Nanobody recognition of a bacterial DUF861 protein

The target is a bacterial DUF861 domain-containing protein, possibly a single domain of it. Its site combines β-strands with neighbouring loops, and the binder is a 118-residue nanobody.

Target sequence: MTNLLPHPAPCTATIDAFRPKATSITGNDQTEASVSLWEDADDSASTGIWECTPGRFTTFRENSTETCFILAGRVTLHSDNGEKHTFAAGDMFTLPMGWRGSWEVHETVRKVYFIAKGNSAA

Starting nanobody: EVQLVESGGRLVRTGGSLRLSCAASGSVSSLLIVGWFRQAPGKEREVVALIGARSGRTWHADFVKGRFTISRDNAKNTVYLQMNSLKPEDTAVYYCAAAGFSGLFDYWGQGTQVTVSS

This is the structural model for those sequences.
Amino acid sequence: MTNLLPHPAPCTATIDAFRPKATSITGNDQTEASVSLWEDADDSASTGIWECTPGRFTTFRENSTETCFILAGRVTLHSDNGEKHTFAAGDMFTLPMGWRGSWEVHETVRKVYFIAKGNSAA
Amino acid sequence: EVQLVESGGRLVRTGGSLRLSCAASGSVSSLLIVGWFRQAPGKEREVVALIGARSGRTWHADFVKGRFTISRDNAKNTVYLQMNSLKPEDTAVYYCAAAGFSGLFDYWGQGTQVTVSS
């Protein structure tokens, strides 16, 4: 029997074990941490909470789509095609598979995320 | 359960070239992004280059653009860093690291020393 999995109070849930954001391009004091709340048995999808301190880091969606709901903070996403968008608490956005760019975190950002793996040729 | 093993670091003269290798083993199909990072003495670790494990798309830091090239050989589960026009400031321990589905770089090699002399 499969049970419902509640995830209460994501805005205030404890996140620890912060570590340097490996792909930060602005400095060593940018850190991140996350808590995985659920992962699909096939590792095809996951939901969790993530935080990241101010700075800018490069990233891209390799073989996955990510939807983010911003709980706190402020961040500007810079797409490689030159577009940029700023999000704050209450905003939501989706990074489709293949998106590439950078995140410019202005105020420590906390998000709930949902990541779905793309269909792999392998 | 992914293991990353770097090789190829050595002493080279300014202006020289070097290729680093990162061999991946274990659950390698779970890896989505592989990258090279470096840490010089007394400095913080910094990202050098990234490559998408499936797409082959690359990113290079501005300080190495035009000099270093990341590449991969999927048949060998190996990622390379071709380093040209080396400068003394490229002296560092170079690390291979990878991120899977979560986007977090959870897998790190032990590092390989590159030393560039005058």

Numbering runs sequentially along each chain, not by an antibody scheme. The binder's CDR1 and CDR2 gather around target Phe60 and Glu62, CDR3 reaches target Ala45 and Ile115, and framework residues meet target Ala22 and Thr23. All structures, and all judgements of whether binding rises, falls or holds, are computed rather than measured. Each design is made from the best so far, called the working design, and compared with it.

1. With L32R in place, the target is predicted to be engaged far worse than by the starting design. Leu32 in CDR1 rests against target Glu62, whereas arginine ends up near target Lys117. Repulsion between the two positive charges is a likely cause, and leucine stays.

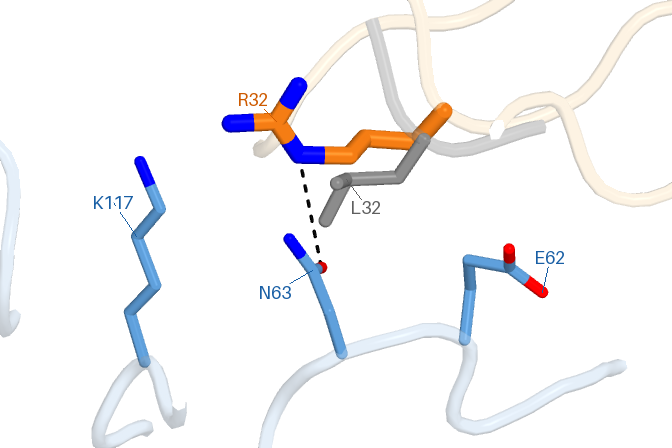
L32R beside target Glu62, Asn63 and Lys117, with the old side chain gray, the new one orange and target residues blue. Dashes in these pictures mark polar contacts in a single prediction; the text counts only contacts that most of the models share.

2. I33Y + F101Y brings a large loss of predicted affinity. Binder Ile33 had touched target Phe60, and binder Phe101 had covered target Ser44, Ala45, Ile115, Ala116 and Lys117. The variant cannot be placed reliably on the target, so neither tyrosine can be singled out. Both are dropped.

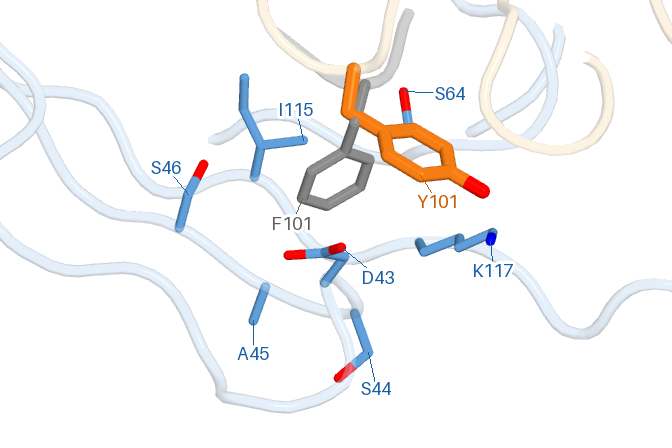
F101Y laid onto the earlier design's pose, near target Ala45, Ile115 and Lys117.

3. L104I does essentially nothing to modelled binding. Either isomer at this CDR3 position only grazes target Arg19, Glu32 and Ser34, so the side chain's branching probably matters little. Leucine stays.

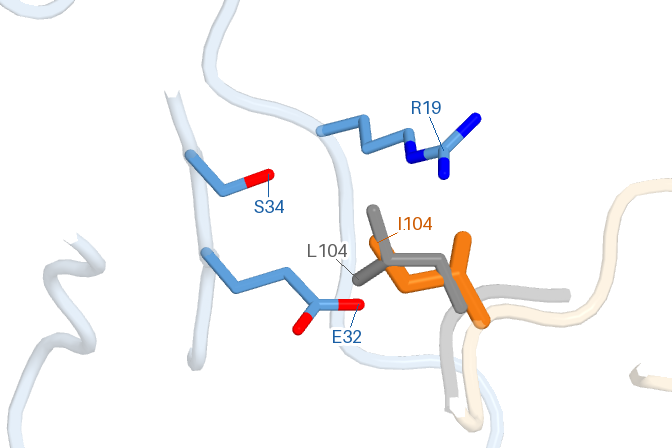
L104I beside target Arg19, Glu32 and Ser34.

4. I33D + F105H is computed to destabilize binding and is set aside. Binder residue 33 still meets target Phe60, and binder residue 105 still meets target Ala22 and Thr23. Polar groups may pay more to shed water against these largely nonpolar partners, though each mutation's share is unknown.

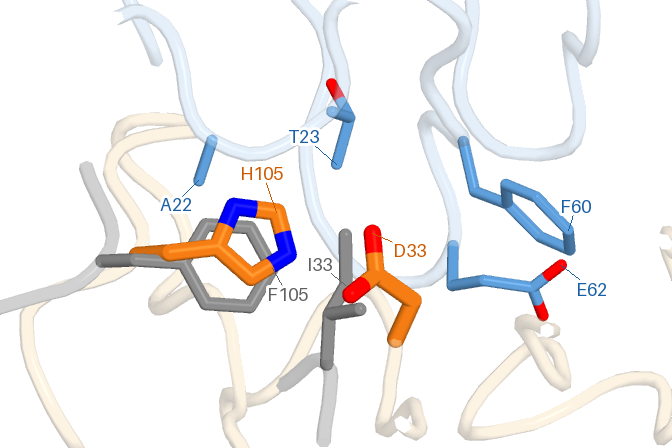
I33D + F105H with target Ala22, Thr23, Phe60 and Glu62.

5. With F101L, predicted engagement of the target improves, and this becomes the working design. Leucine in CDR3 keeps the contacts with target Ala45, Ile115 and Lys117 while giving up Ser44 and Ala116. A smaller hydrophobic side chain may fit this patch more comfortably than the phenyl ring.

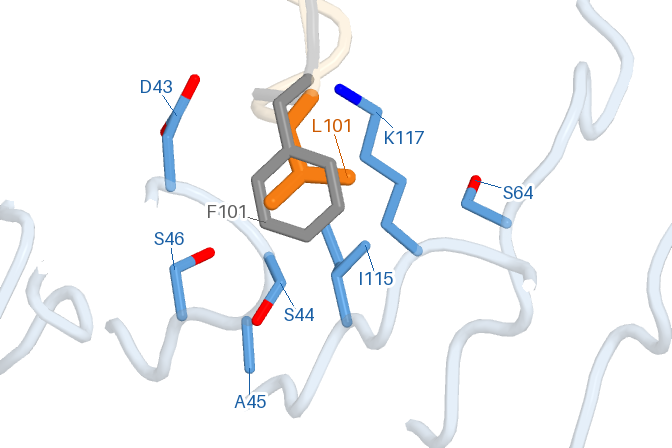
F101L among target Ser44, Ala45, Ile115 and Lys117.

6. S30R + A53L yields a gain in predicted affinity, and both mutations are carried forward. Binder Ser30 scarcely reached target Asp43, but the longer, positive arginine forms a salt bridge with it. Binder residue 53 goes from marginal contact with target Glu62 to a backbone hydrogen bond. Either gain, or both, may outweigh the packing lost between binder Arg57 and target Gly98, and between binder Leu104 and target Glu32.

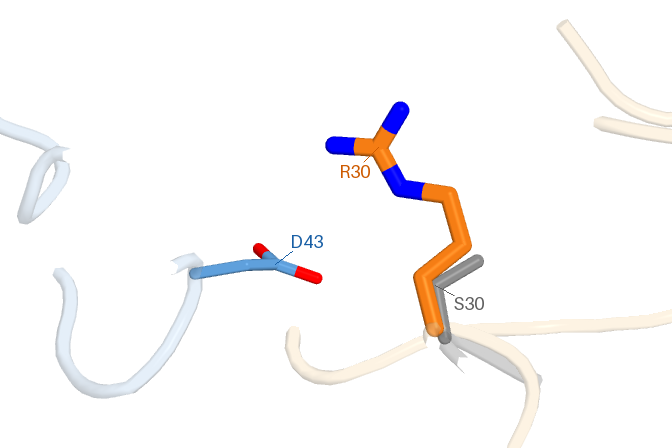
S30R beside target Asp43.

7. I33V leaves computed binding essentially unchanged and is not adopted. Valine lies against target Phe60 and Glu62, as isoleucine now does, which suggests that the extra carbon is dispensable.

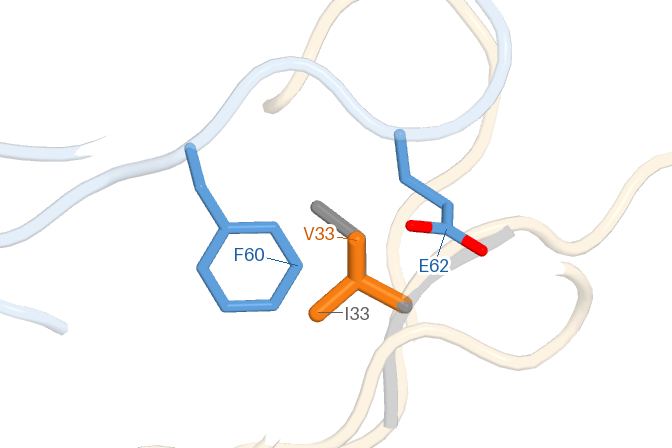
I33V beside target Phe60 and Glu62.

8. R57N + S102K is predicted to stabilize binding, and both mutations enter the working design. Binder Arg57 hydrogen-bonded to the backbone of target Gly98 but sat near the like-charged target Arg100. Neutral asparagine gives up that bond and rests against Arg100. Binder Ser102 only brushed target Ile115, whereas lysine forms a salt bridge with target Glu39, hydrogen-bonds to Ser36 and touches Ser46. Both mutations plausibly improve the match of charges, but their effects are not separated.

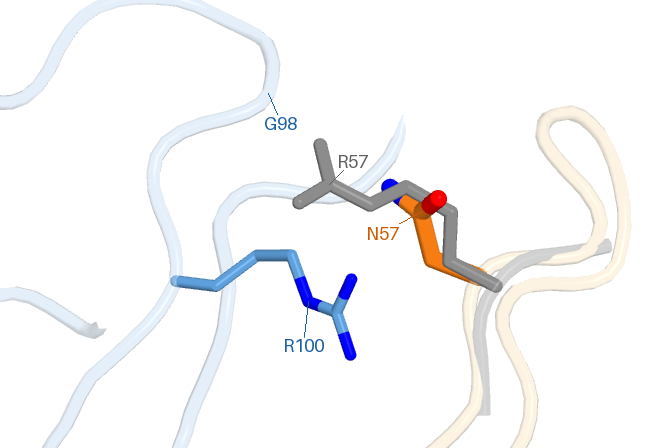
R57N beside target Gly98 and Arg100.

9. With S55K + F105H in place, modelled engagement is far worse, and the pair is discarded. Binder Ser55 had held target Glu62 through both backbone and side chain, and binder Phe105 had covered target Ala22 and Thr23. No dependable arrangement of the complex emerges. F105H also appears in design 4, which casts suspicion on it without isolating it.

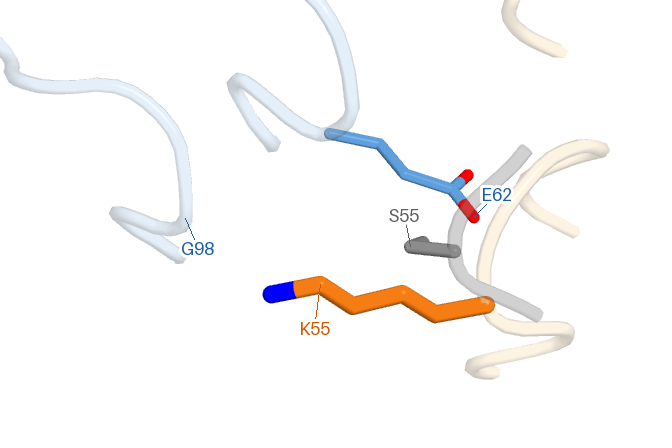
S55K near target Glu62 and Gly98.

10. G52E + L101I causes a steep loss of predicted affinity and is not kept. Glutamate in CDR2 gains a salt bridge with target Arg100, but presses on target Phe60 and the like-charged Glu62. Binder Ile33 and Leu53 lose their Glu62 contacts, and binder Trp59 loses a hydrogen bond to target Thr58 while gaining contact with Phe60. Binder Ile101 retains leucine's backbone bond to target Arg61 and trades target Ala45 for Ala116. Crowding and repulsion where glycine stood seem plausible, although isoleucine may contribute.

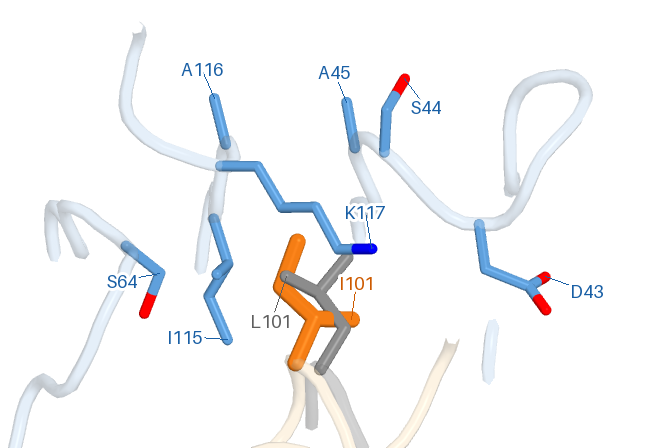
L101I among target Ala45, Ile115, Ala116 and Lys117.

11. L53R + L104R has almost no effect on expected binding, so the working design stands. Binder residue 53 keeps its bond to target Glu62, which uses the backbone. Binder Arg104 gains a hydrogen bond to target Ser34 but approaches the positive target Arg19, and binder Lys102 loses contact with target Ser46. These effects may cancel.

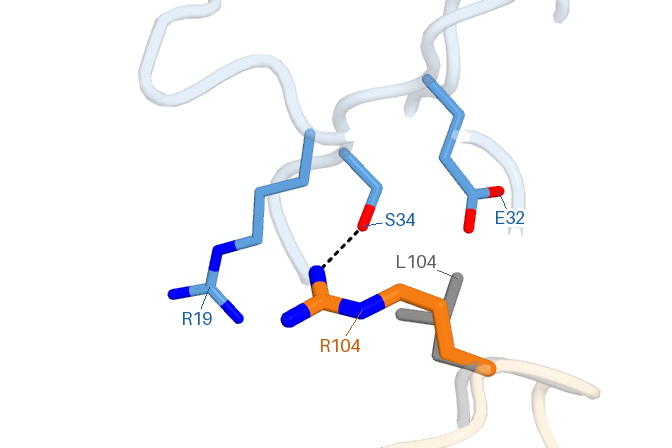
L104R beside target Arg19, Glu32 and Ser34.

12. D106K is computed to be neutral for binding, and aspartate stays. Binder Asp106 forms a salt bridge with target Arg19, while lysine finds no lasting partner. The bridge apparently adds little, as is common for ion pairs that compete with water.

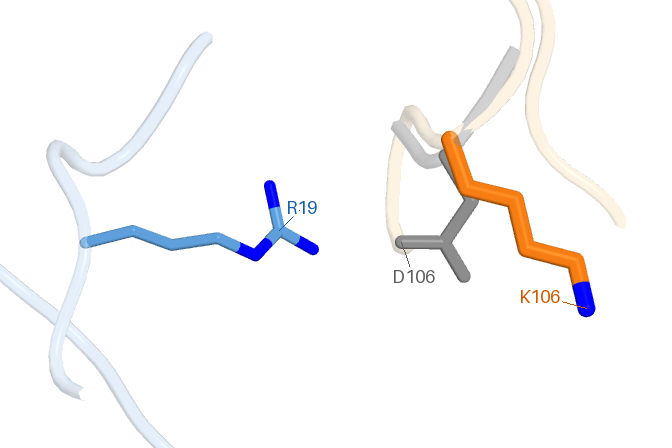
D106K near target Arg19.

13. With I33W + K102P, the target is predicted to be engaged far more weakly, and neither mutation is retained. Binder Ile33 had lain against target Phe60 and Glu62, and binder Lys102 had reached target Ser36, Glu39 and Ser46. Tryptophan adds bulk, while proline removes the charge and restricts the backbone. Without a trustworthy model of this complex, the cause remains open.

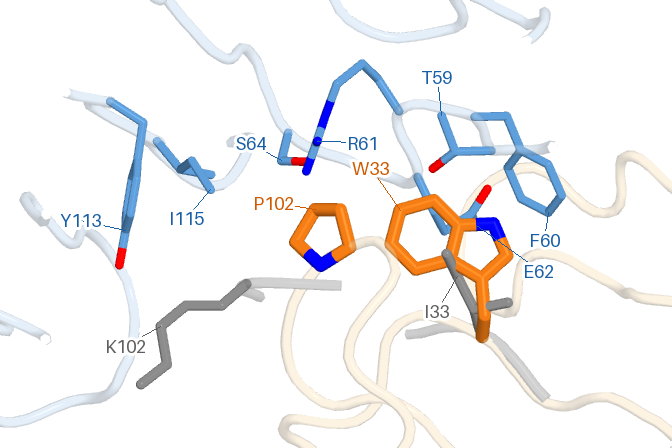
I33W + K102P laid onto the earlier design's pose, near target Phe60, Glu62, Tyr113 and Ile115.

14. L104Y gives parity in predicted affinity and is not taken up. Where leucine skimmed the surface, tyrosine lies against target Glu32, Ser34 and Trp50 and hydrogen-bonds to Ser34. The contacts do not explain why no gain follows.

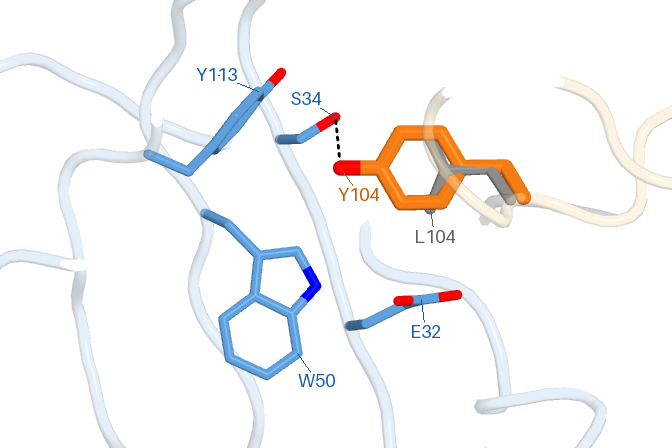
L104Y with target Glu32, Ser34, Trp50 and Tyr113.

15. T58W + L101H makes essentially no difference to modelled binding, and the working design is unchanged. Binder residue 58 goes from slight contact with target Arg100 to a backbone hydrogen bond. Binder His101 keeps target Arg61, Ile115 and Lys117, exchanges Ala45 for Asp43 and hydrogen-bonds to Ser46. Binder Lys102 shifts its packing from target Ser46 to Glu39. New polar bonds may compensate for lost hydrophobic contact.

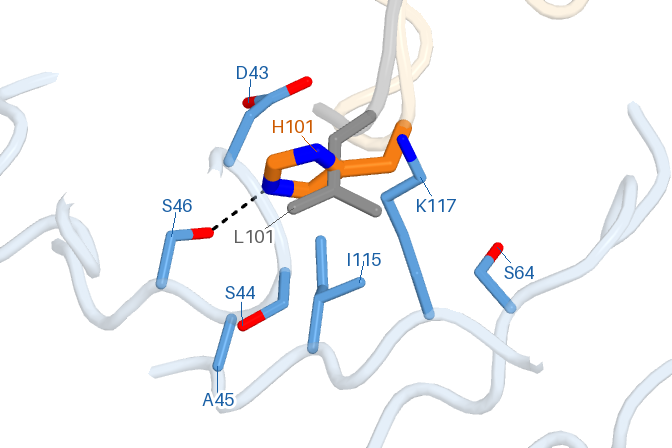
L101H among target Asp43, Ser46, Ile115 and Lys117.

16. G52H + T58Q is predicted to be strongly destabilizing and is rejected. Binder His52 presses against target Phe60, Glu62 and Asn63, while binder Leu32, Ile33 and Leu53 all lose their hold on Glu62. New hydrogen bonds, from the binder's Gln58 backbone to target Arg100 and from binder Asn57 to Glu62, appear not to compensate. As in design 10, this suggests that binder position 52 has little room, though it is never mutated alone.

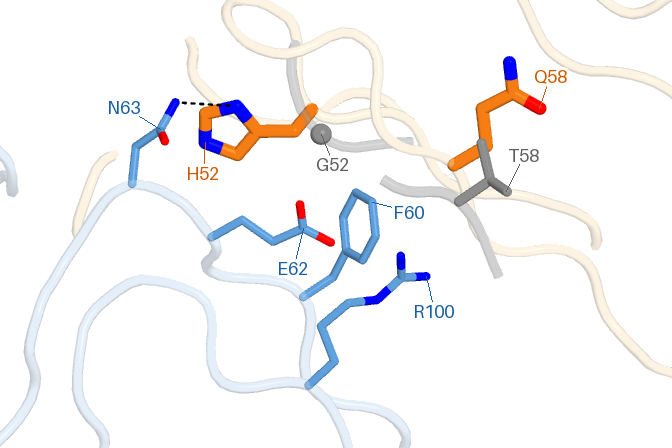
G52H + T58Q with target Phe60, Glu62, Asn63 and Arg100.

17. With I33F + R54Y in place, predicted engagement about equals that of the working design, which is retained. Binder Phe33 still meets target Phe60 and Glu62, although binder Leu50 loses contact with Phe60. Binder Tyr54 preserves arginine's backbone bond to target Glu62 and its contact with Asn63. An aromatic ring at binder position 33 is therefore not in itself enough to explain designs 2 and 13.

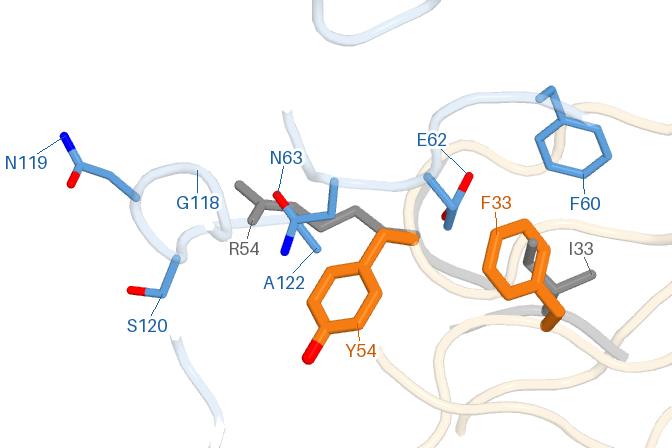
I33F + R54Y with target Phe60, Glu62, Asn63 and Ser120.

The best design overall is design 8, which carries S30R + A53L + R57N + F101L + S102K. It is predicted to bind far better than the start, and its interface is modelled with confidence.

Final nanobody: EVQLVESGGRLVRTGGSLRLSCAASGSVSRLLIVGWFRQAPGKEREVVALIGLRSGNTWHADFVKGRFTISRDNAKNTVYLQMNSLKPEDTAVYYCAAAGLKGLFDYWGQGTQVTVSS

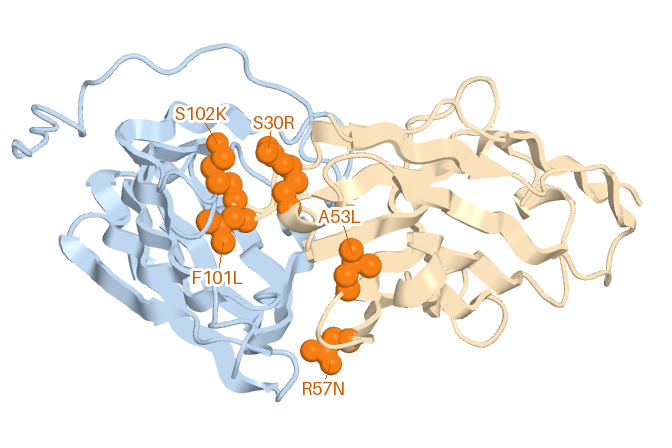
The whole final complex, with the target pale blue, the binder pale orange and side chains that differ from the start as orange spheres.

Around target Phe60 and Glu62, the predictions favor hydrophobic binder residues: Leu32, Leu50, and isoleucine or valine at 33, where phenylalanine is also tolerated. The backbone of binder residues 53 to 55 and the Ser55 hydroxyl hold Glu62, apparently helped by glycine at 52. Binder Phe37, Val47, Phe105 and Trp108 cover target Ala22 and Thr23, while binder Trp59 lies on target Ile25 and Thr58.

Against target Ala45 and Ile115, the predictions favor leucine over phenylalanine at binder position 101. On evidence from paired mutations, they also favor binder Lys102 facing target Glu39, neutral binder Asn57 beside target Arg100, and binder Arg30 together with Leu53, although the Arg30 salt bridge is not among the final model's contacts. Binder positions 104 and 106 accept varied side chains without predicted gain. The feature most clearly to avoid in the binder is arginine at 32. Bulk at 52, aspartate, tyrosine or tryptophan at 33, lysine at 55, proline at 102 and histidine at 105 are also suspect, though each is seen only alongside another mutation.